The site on this PepSY domain-containing protein from Rhodobacterales posed a problem of mixed charge. Its strands displayed acidic and basic side chains close together, interspersed with tyrosines and valines, so an antibody Fv had to accommodate both signs of charge as well as the nonpolar surface between them. All structures and binding effects reported here were computed, and none was measured.

Target sequence: MRHSLKLLALALTLPAAAAFASDSAPSAETQAKIRDLLTGQGYEVRKIESEDGQYEAYAVKDGKKYEVYLNGKLEVVKVKEDD

Starting Fv: VH: EVQLVESGGGLVQPGGSLRLSCAASGFTISDYRMNWVRQAPGKGLEWVGEIRLGLDSVTTHYAESVKGRFTISRDDSKNSLYLQMNSLKTEDTAVYYCAREGRSGGSGGSDEEKAAPWGQGTTVTVSS VL: DIVMTQTPLSLSVTPGQPASISCKSSQSVEGYFGELDLNWVLQKPGQSPQRLIYEASNRDSGVPDRFSGSGSGTDFTLKISRVEAEDVGVYYCMQDFKHWTFGQGTKLEIK

Backbone model:
Amino acid sequence: MRHSLKLLALALTLPAAAAFASDSAPSAETQAKIRDLLTGQGYEVRKIESEDGQYEAYAVKDGKKYEVYLNGKLEVVKVKEDD
Amino acid sequence: EVQLVESGGGLVQPGGSLRLSCAASGFTISDYRMNWVRQAPGKGLEWVGEIRLGLDSVTTHYAESVKGRFTISRDDSKNSLYLQMNSLKTEDTAVYYCAREGRSGGSGGSDEEKAAPWGQGTTVTVSS
Amino acid sequence: DIVMTQTPLSLSVTPGQPASISCKSSQSVEGYFGELDLNWVLQKPGQSPQRLIYEASNRDSGVPDRFSGSGSGTDFTLKISRVEAEDVGVYYCMQDFKHWTFGQGTKLEIK
């Protein structure tokens, strides 16, 4: 998603509402924090993705598959069972 | 009995704006990832963008061809999805569909959770 | 983006004969839980698209068993064992692992 960097640098009037338009892997430090949190809750984490400071973890707990959503403060805000 | 119904299509000049709506019934829209897909006349299907599940904040993604011009939003009280289209170009002429992800439910998942419904489409024509 | 390439782009089939459509992805579409995030979508003339197959090989409810999907990794196939007149339309493969991307479509006609 780096192709729009010049536009972001040149665009001085960003929309005030929720411009959630980036997709990147979290830093190793952030991933470690999320893994520690979710492991402490009984999850085996398979993958962590991030967008605009929010996170989604793909994890298994008690043989069931979950998508665990975390906000920018690393608080779990929703759990969706994928099983 | 899950259904999606698009509306708001019409004729608009290049550079104009238009807002499409997608009304959902038979499921709670905030529980699913939702997508906009378009089809130009005589062409194939092209993904436009997505909006994720209903949380305190929402995440959207867009095809490069529409990024910065189109905005996807959701109104949970109306169980509806929207596509705001700005700076329209003639190449944006298409039928626009909303479509829901299908869930791979567990052993007890319902057919409705696994469904991947599409709307009937609404036509946008961008022409001088 | 994951590019989906379909072959052939057009098929003309005698009723009762088999049809086969190939779909190749530019990278793996295996999801993080090991599922294959590959779908087949049919658009009949004048209609909106409808999904036929999800996770490469699972038929949606109401889809006749003459439709079957298979494949792994990056190579996928949709087969129709005995084509019927109602099967005409355009078939798209579509991945939903990383956003959605569609193949170019395969138009199936009866000759």

Numbering ran sequentially along each chain rather than following an antibody scheme. Binder residues are marked VH or VL, and unmarked residues belong to the target. Each design was built on and compared with the parent sequence, meaning the best one up to that point.

The first design, VL F33W with VL K98N, was predicted to bind less tightly than the parent sequence. In CDR-L1, VL F33 had rested against target R46, Y58, A59, V60 and K65, while VL K98 in CDR-L3 had formed a salt bridge with E49. The variant could not be placed reliably. The bulkier ring, the lost charge or both might have been responsible.

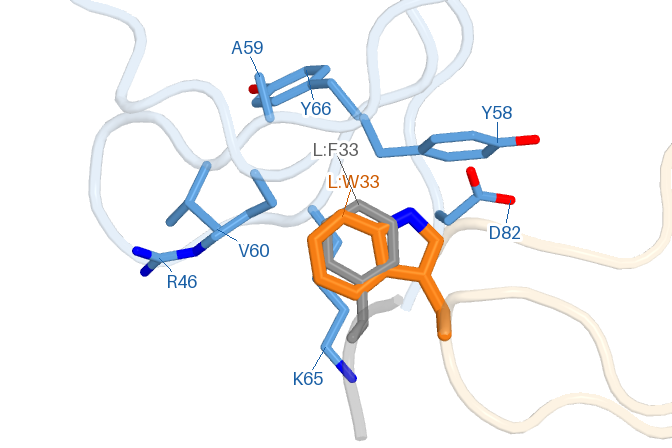
VL F33W beside target R46, Y58, V60 and K65, with the old side chain gray, the new one orange and target residues blue. Throughout, dashed lines are the polar contacts of just the one model drawn; the description keeps to bonds found in a majority of the models.

When we introduced VH R52K, what we saw was steady predicted binding, and the parent sequence was retained. This CDR-H2 arginine had bridged to target E51 and E56, whereas lysine paired only with E56. A positive charge beside the acidic patch appeared sufficient, even without arginine's broad guanidinium group.

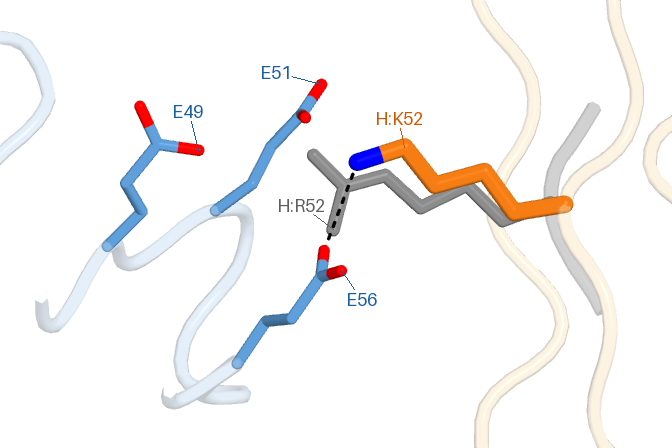
VH R52K with target E49, E51 and E56.

Given VH G106A and VH S107F, the design was expected to fall short of the parent sequence in binding. In CDR-H3, VH G106 had made a backbone-to-backbone hydrogen bond with target D83, which VH S107 only grazed. No dependable pose emerged. Glycine allows backbone angles that other residues resist, so alanine may have strained the loop, though the large phenylalanine was also a possible cause.

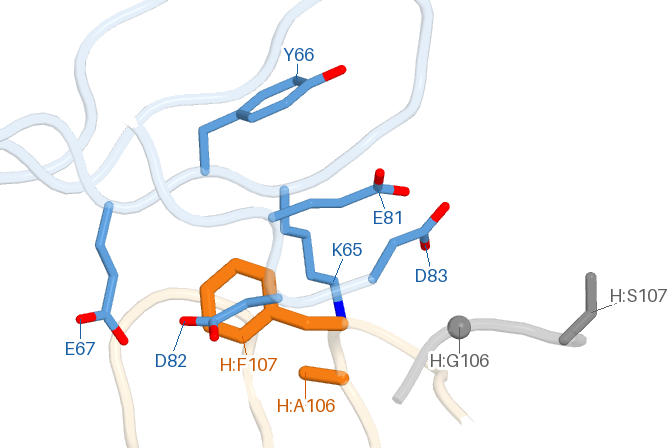
VH G106A and VH S107F laid onto the parent pose near target E81, D82 and D83.

Under VH V58F and VH G106Y, modelled binding was worse. VH V58 in CDR-H2 had made no lasting target contact, and the variant's own placement was uncertain. Losing the glycine that bonded to target D83 was a plausible cause shared with the previous design, but neither design changed it alone.

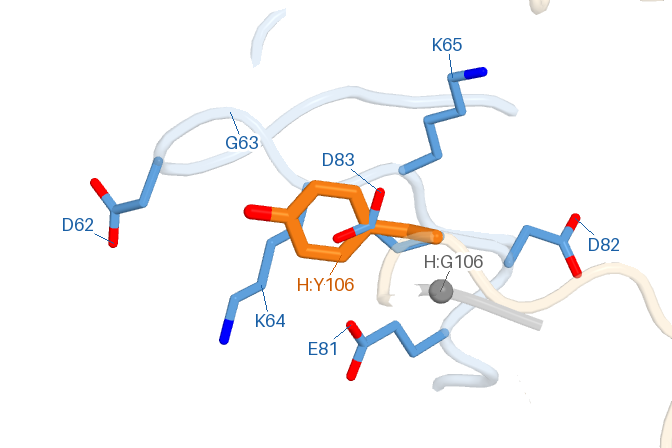
VH G106Y superposed on the parent pose near target K65, D82 and D83.

The variant carrying VH S104N and VL F33K underperformed the parent sequence in predicted binding. VH S104 in CDR-H3 had only brushed target D82 and D83. The VL mutation put a positive charge where a ring had lain against target R46 and K65, suggesting repulsion and lost packing. The variant had no trustworthy pose, and the two effects were not separated.

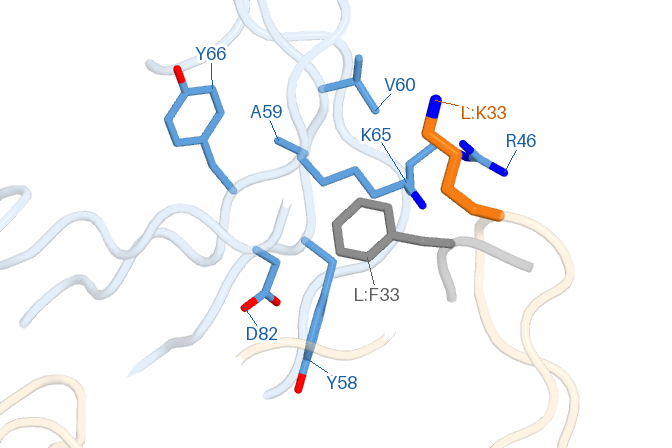
VL F33K overlaid on the parent pose among target R46, Y58, V60 and K65.

VH S57P in the binder was expected to raise affinity, and it entered the parent sequence. The CDR-H2 serine had scarcely reached target Q54. Proline lay against that glutamine and made a backbone hydrogen bond to it, although VH L55 lost its contact with target V77. Because its ring restricts the backbone, proline may have held the loop in a shape suited to Q54.

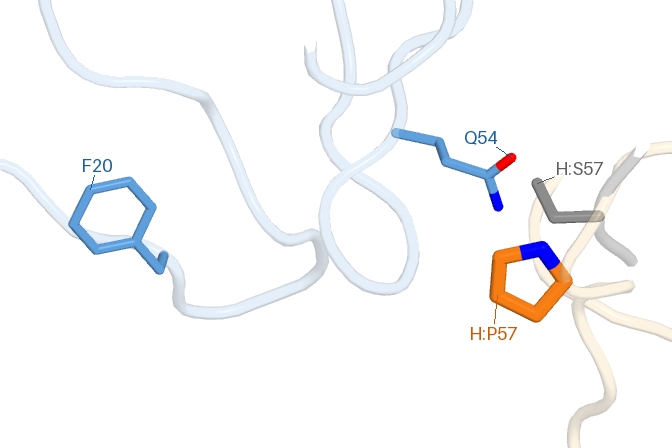
VH S57P with target Q54 and F20.

The VH E101R, VL Y32R variant was predicted to bind less tightly than this new parent sequence. VH E101 in CDR-H3 had formed a salt bridge with target K80. VL Y32 in CDR-L1 had covered target K47, E49 and Y58 and hydrogen-bonded to E49. The new contacts could not be established, but reversing a charge opposite lysine and removing a well-seated ring were both likely liabilities.

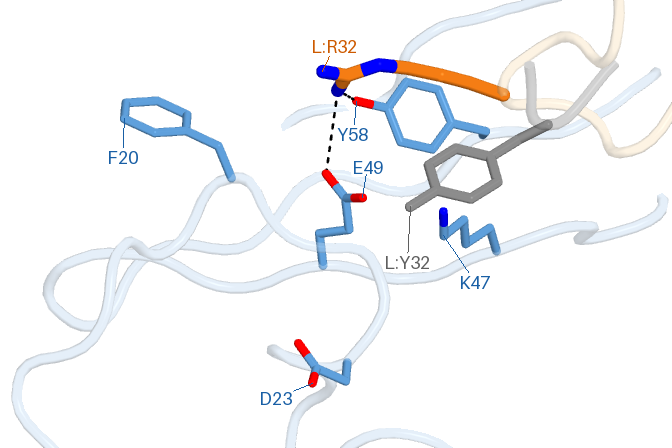
VL Y32R with target K47, E49 and Y58.

When we introduced VL Y32L alone, we saw far looser predicted binding. No reliable pose remained. Leucine offered neither the flat ring that had met target K47 and Y58 nor a hydroxyl for E49, which suggested that hydrophobic character alone was inadequate here.

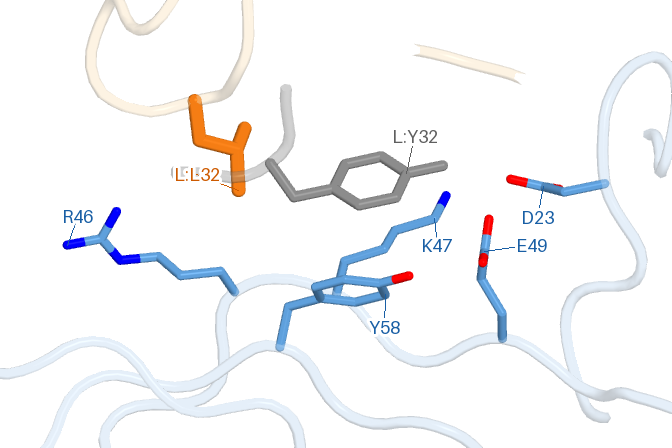
VL Y32L laid onto the parent pose beside target K47, E49 and Y58.

Given VL F33I, the design was expected to fall far short of the parent sequence in binding. Its position on the target was unresolved. Isoleucine is nonpolar but branches close to the backbone, and it probably could not reproduce the phenyl ring's spread across target R46, Y58, A59, V60 and K65.

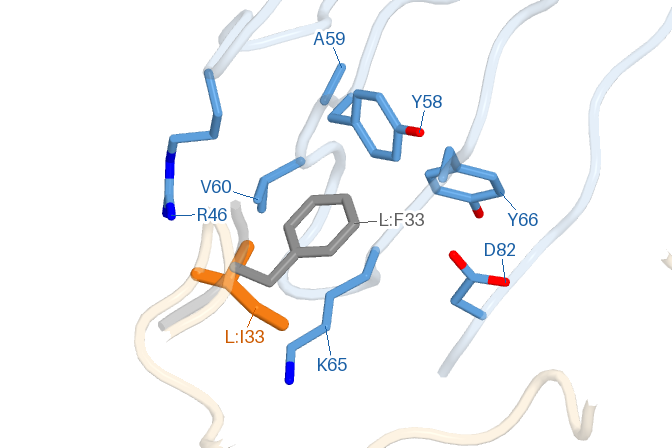
VL F33I superposed on the parent pose with target R46, Y58, A59, V60 and K65.

Under VH R33I and VH P57H, computed binding was worse. VH R33 in CDR-H1 had made salt bridges with target E56 and E67 and a hydrogen bond to Y58, while sitting near the like charge of K80. Isoleucine could supply none of those bonds, and histidine replaced the proline at target Q54. Either loss could have mattered, and the variant gave no credible pose.

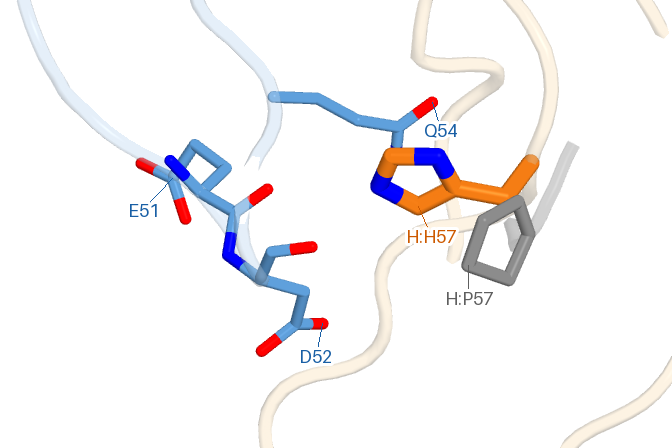
VH P57H overlaid on the parent pose near target E51, D52 and Q54.

The VH S30E variant far outperformed the parent sequence in predicted binding and was carried forward. The contacts did not explain this, since serine and glutamate at this CDR-H1 position both only skimmed target K78. Longer-range attraction to that lysine was one possibility.

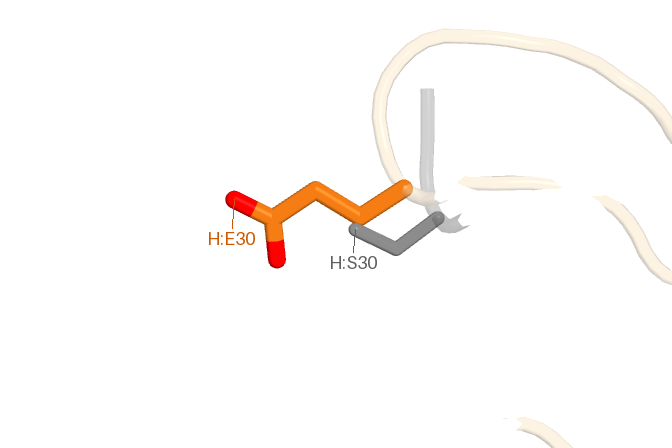
VH S30E, with no target residue close enough to be drawn.

VH R52K with VH S104R was expected to raise affinity, and both joined the parent sequence. This time VH K52 leaned against target E51 and formed salt bridges with both E51 and E56. VH R104 made only glancing contact with target E67 and D82, though its charge may have suited those acids. Elsewhere, VH R33 gained a hydrogen bond to target Y69, and VH R103 left the like-charged K80 and settled against D83. The earlier neutral result for VH R52K hinted at a role for VH S104R, but it came from a different parent, so the gain belonged to the pair.

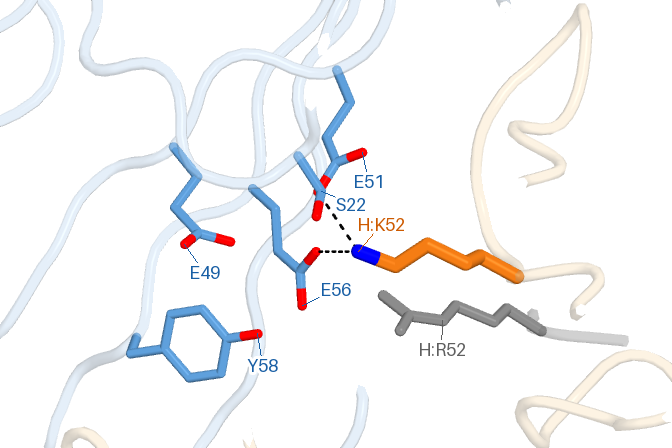
VH R52K among target E49, E51, E56 and Y58.

The VH K52R, VL F33W variant was predicted to bind far less tightly than the parent sequence. It replaced the lysine at target E51 and E56 and enlarged the ring on the Y58 and V60 patch, and it could not be positioned with confidence. Tryptophan had now appeared in two poorer designs, suggesting an awkward fit, although a second mutation accompanied it each time.

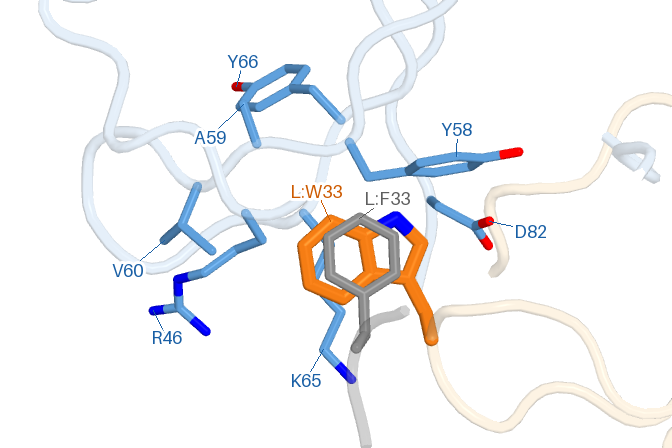
VL F33W with target R46, Y58, A59, V60 and K65.

When we introduced VH G54R and VH R103Y, we saw far looser modelled binding, in a different pose. VH G54 in CDR-H2 had lightly touched target Y69, V77 and K78, but arginine found no stable partner. VH R103 in CDR-H3 had hydrogen-bonded to the backbone of target D82 and rested on D83, whereas tyrosine bonded to Q54 and lay against V77 and K78. Crowding at the former glycine or loss of the hold on the acidic tail might have driven the shift.

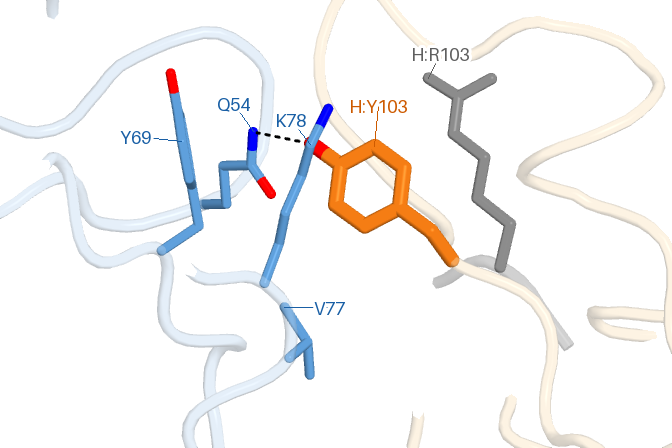
VH R103Y near target Q54, Y69, V77 and K78, with the old binder laid onto the new pose.

Given VH D31N and VH K52R, the design was expected to roughly equal the parent sequence in binding, and it was not adopted. In CDR-H1, the salt bridge from VH D31 to target K78 became a hydrogen bond, while VH R52 bridged only to E56. VH R33 lost its bond to target Y69 but also its unfavorable proximity to K80. VH R103 lost its packing against target D83, and VH E101 came near the like-charged E67. The contacts did not fully explain the even result, though both mutated residues kept a polar partner.

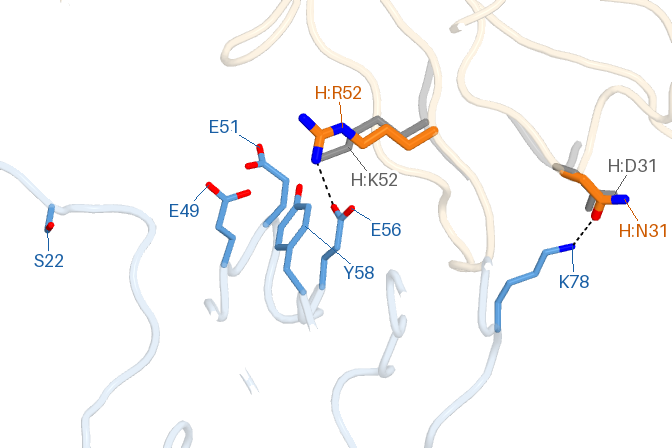
VH K52R and VH D31N with target E51, E56 and K78.

Under VH D31K, predicted binding was worse. The aspartate's salt bridge to target K78 disappeared, and the new lysine hardly reached K80. VH E30 took up a bridge to K78, apparently without making good the loss. Since asparagine had been tolerated in the previous design, the cost may have come mainly from placing a positive charge near the target's lysines.

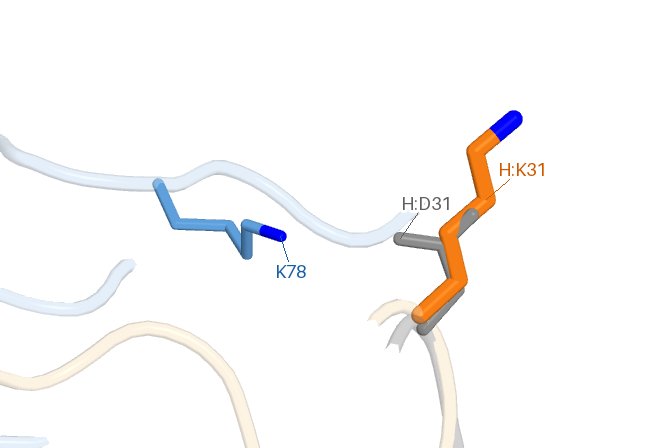
VH D31K with target K78.

The best design overall carried VH S30E, VH R52K, VH S57P and VH S104R, with VL unchanged. It was predicted to bind far better than the starting Fv, through a confidently modelled interface.

Final Fv: VH: EVQLVESGGGLVQPGGSLRLSCAASGFTIEDYRMNWVRQAPGKGLEWVGEIKLGLDPVTTHYAESVKGRFTISRDDSKNSLYLQMNSLKTEDTAVYYCAREGRRGGSGGSDEEKAAPWGQGTTVTVSS VL: DIVMTQTPLSLSVTPGQPASISCKSSQSVEGYFGELDLNWVLQKPGQSPQRLIYEASNRDSGVPDRFSGSGSGTDFTLKISRVEAEDVGVYYCMQDFKHWTFGQGTKLEIK

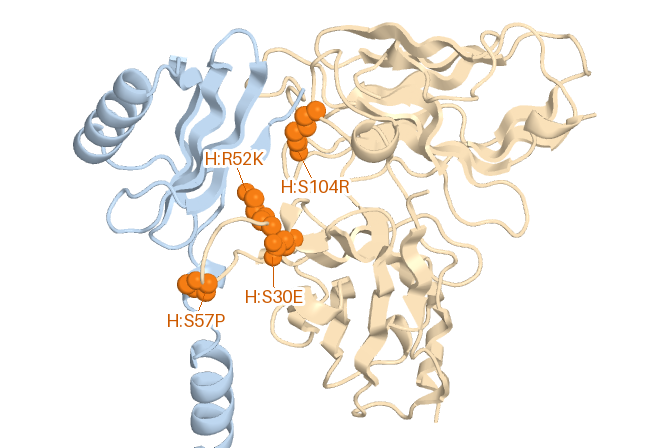
The whole final complex, with the target pale blue, the binder pale orange and side chains that differ from the start as orange spheres.

The predictions favored an aromatic pair in CDR-L1: tyrosine at VL 32 against target K47, E49 and Y58, and phenylalanine at VL 33 on the patch around Y58 and V60. Aliphatic replacement of either was very costly. Designs with positive charges there, or tryptophan at VL 33, also fared poorly, although each included another mutation.

Around those rings, the predictions favored charges matched locally. Target acids were met by VH R33, by lysine or arginine at VH 52, and by VL K98, with VH R103 and VH R104 near the acidic tail. Target K78 and K80 were met by VH D31 and VH E101, and glutamate at VH 30 helped greatly despite little contact. Support for most of these charges came from contacts and paired mutations. VH 31 appeared to accept a neutral hydrogen-bonding side chain, but lysine was one to avoid. In the loops, the predictions favored proline at VH 57 beside target Q54 and, more tentatively, keeping the glycines at VH 54 and VH 106.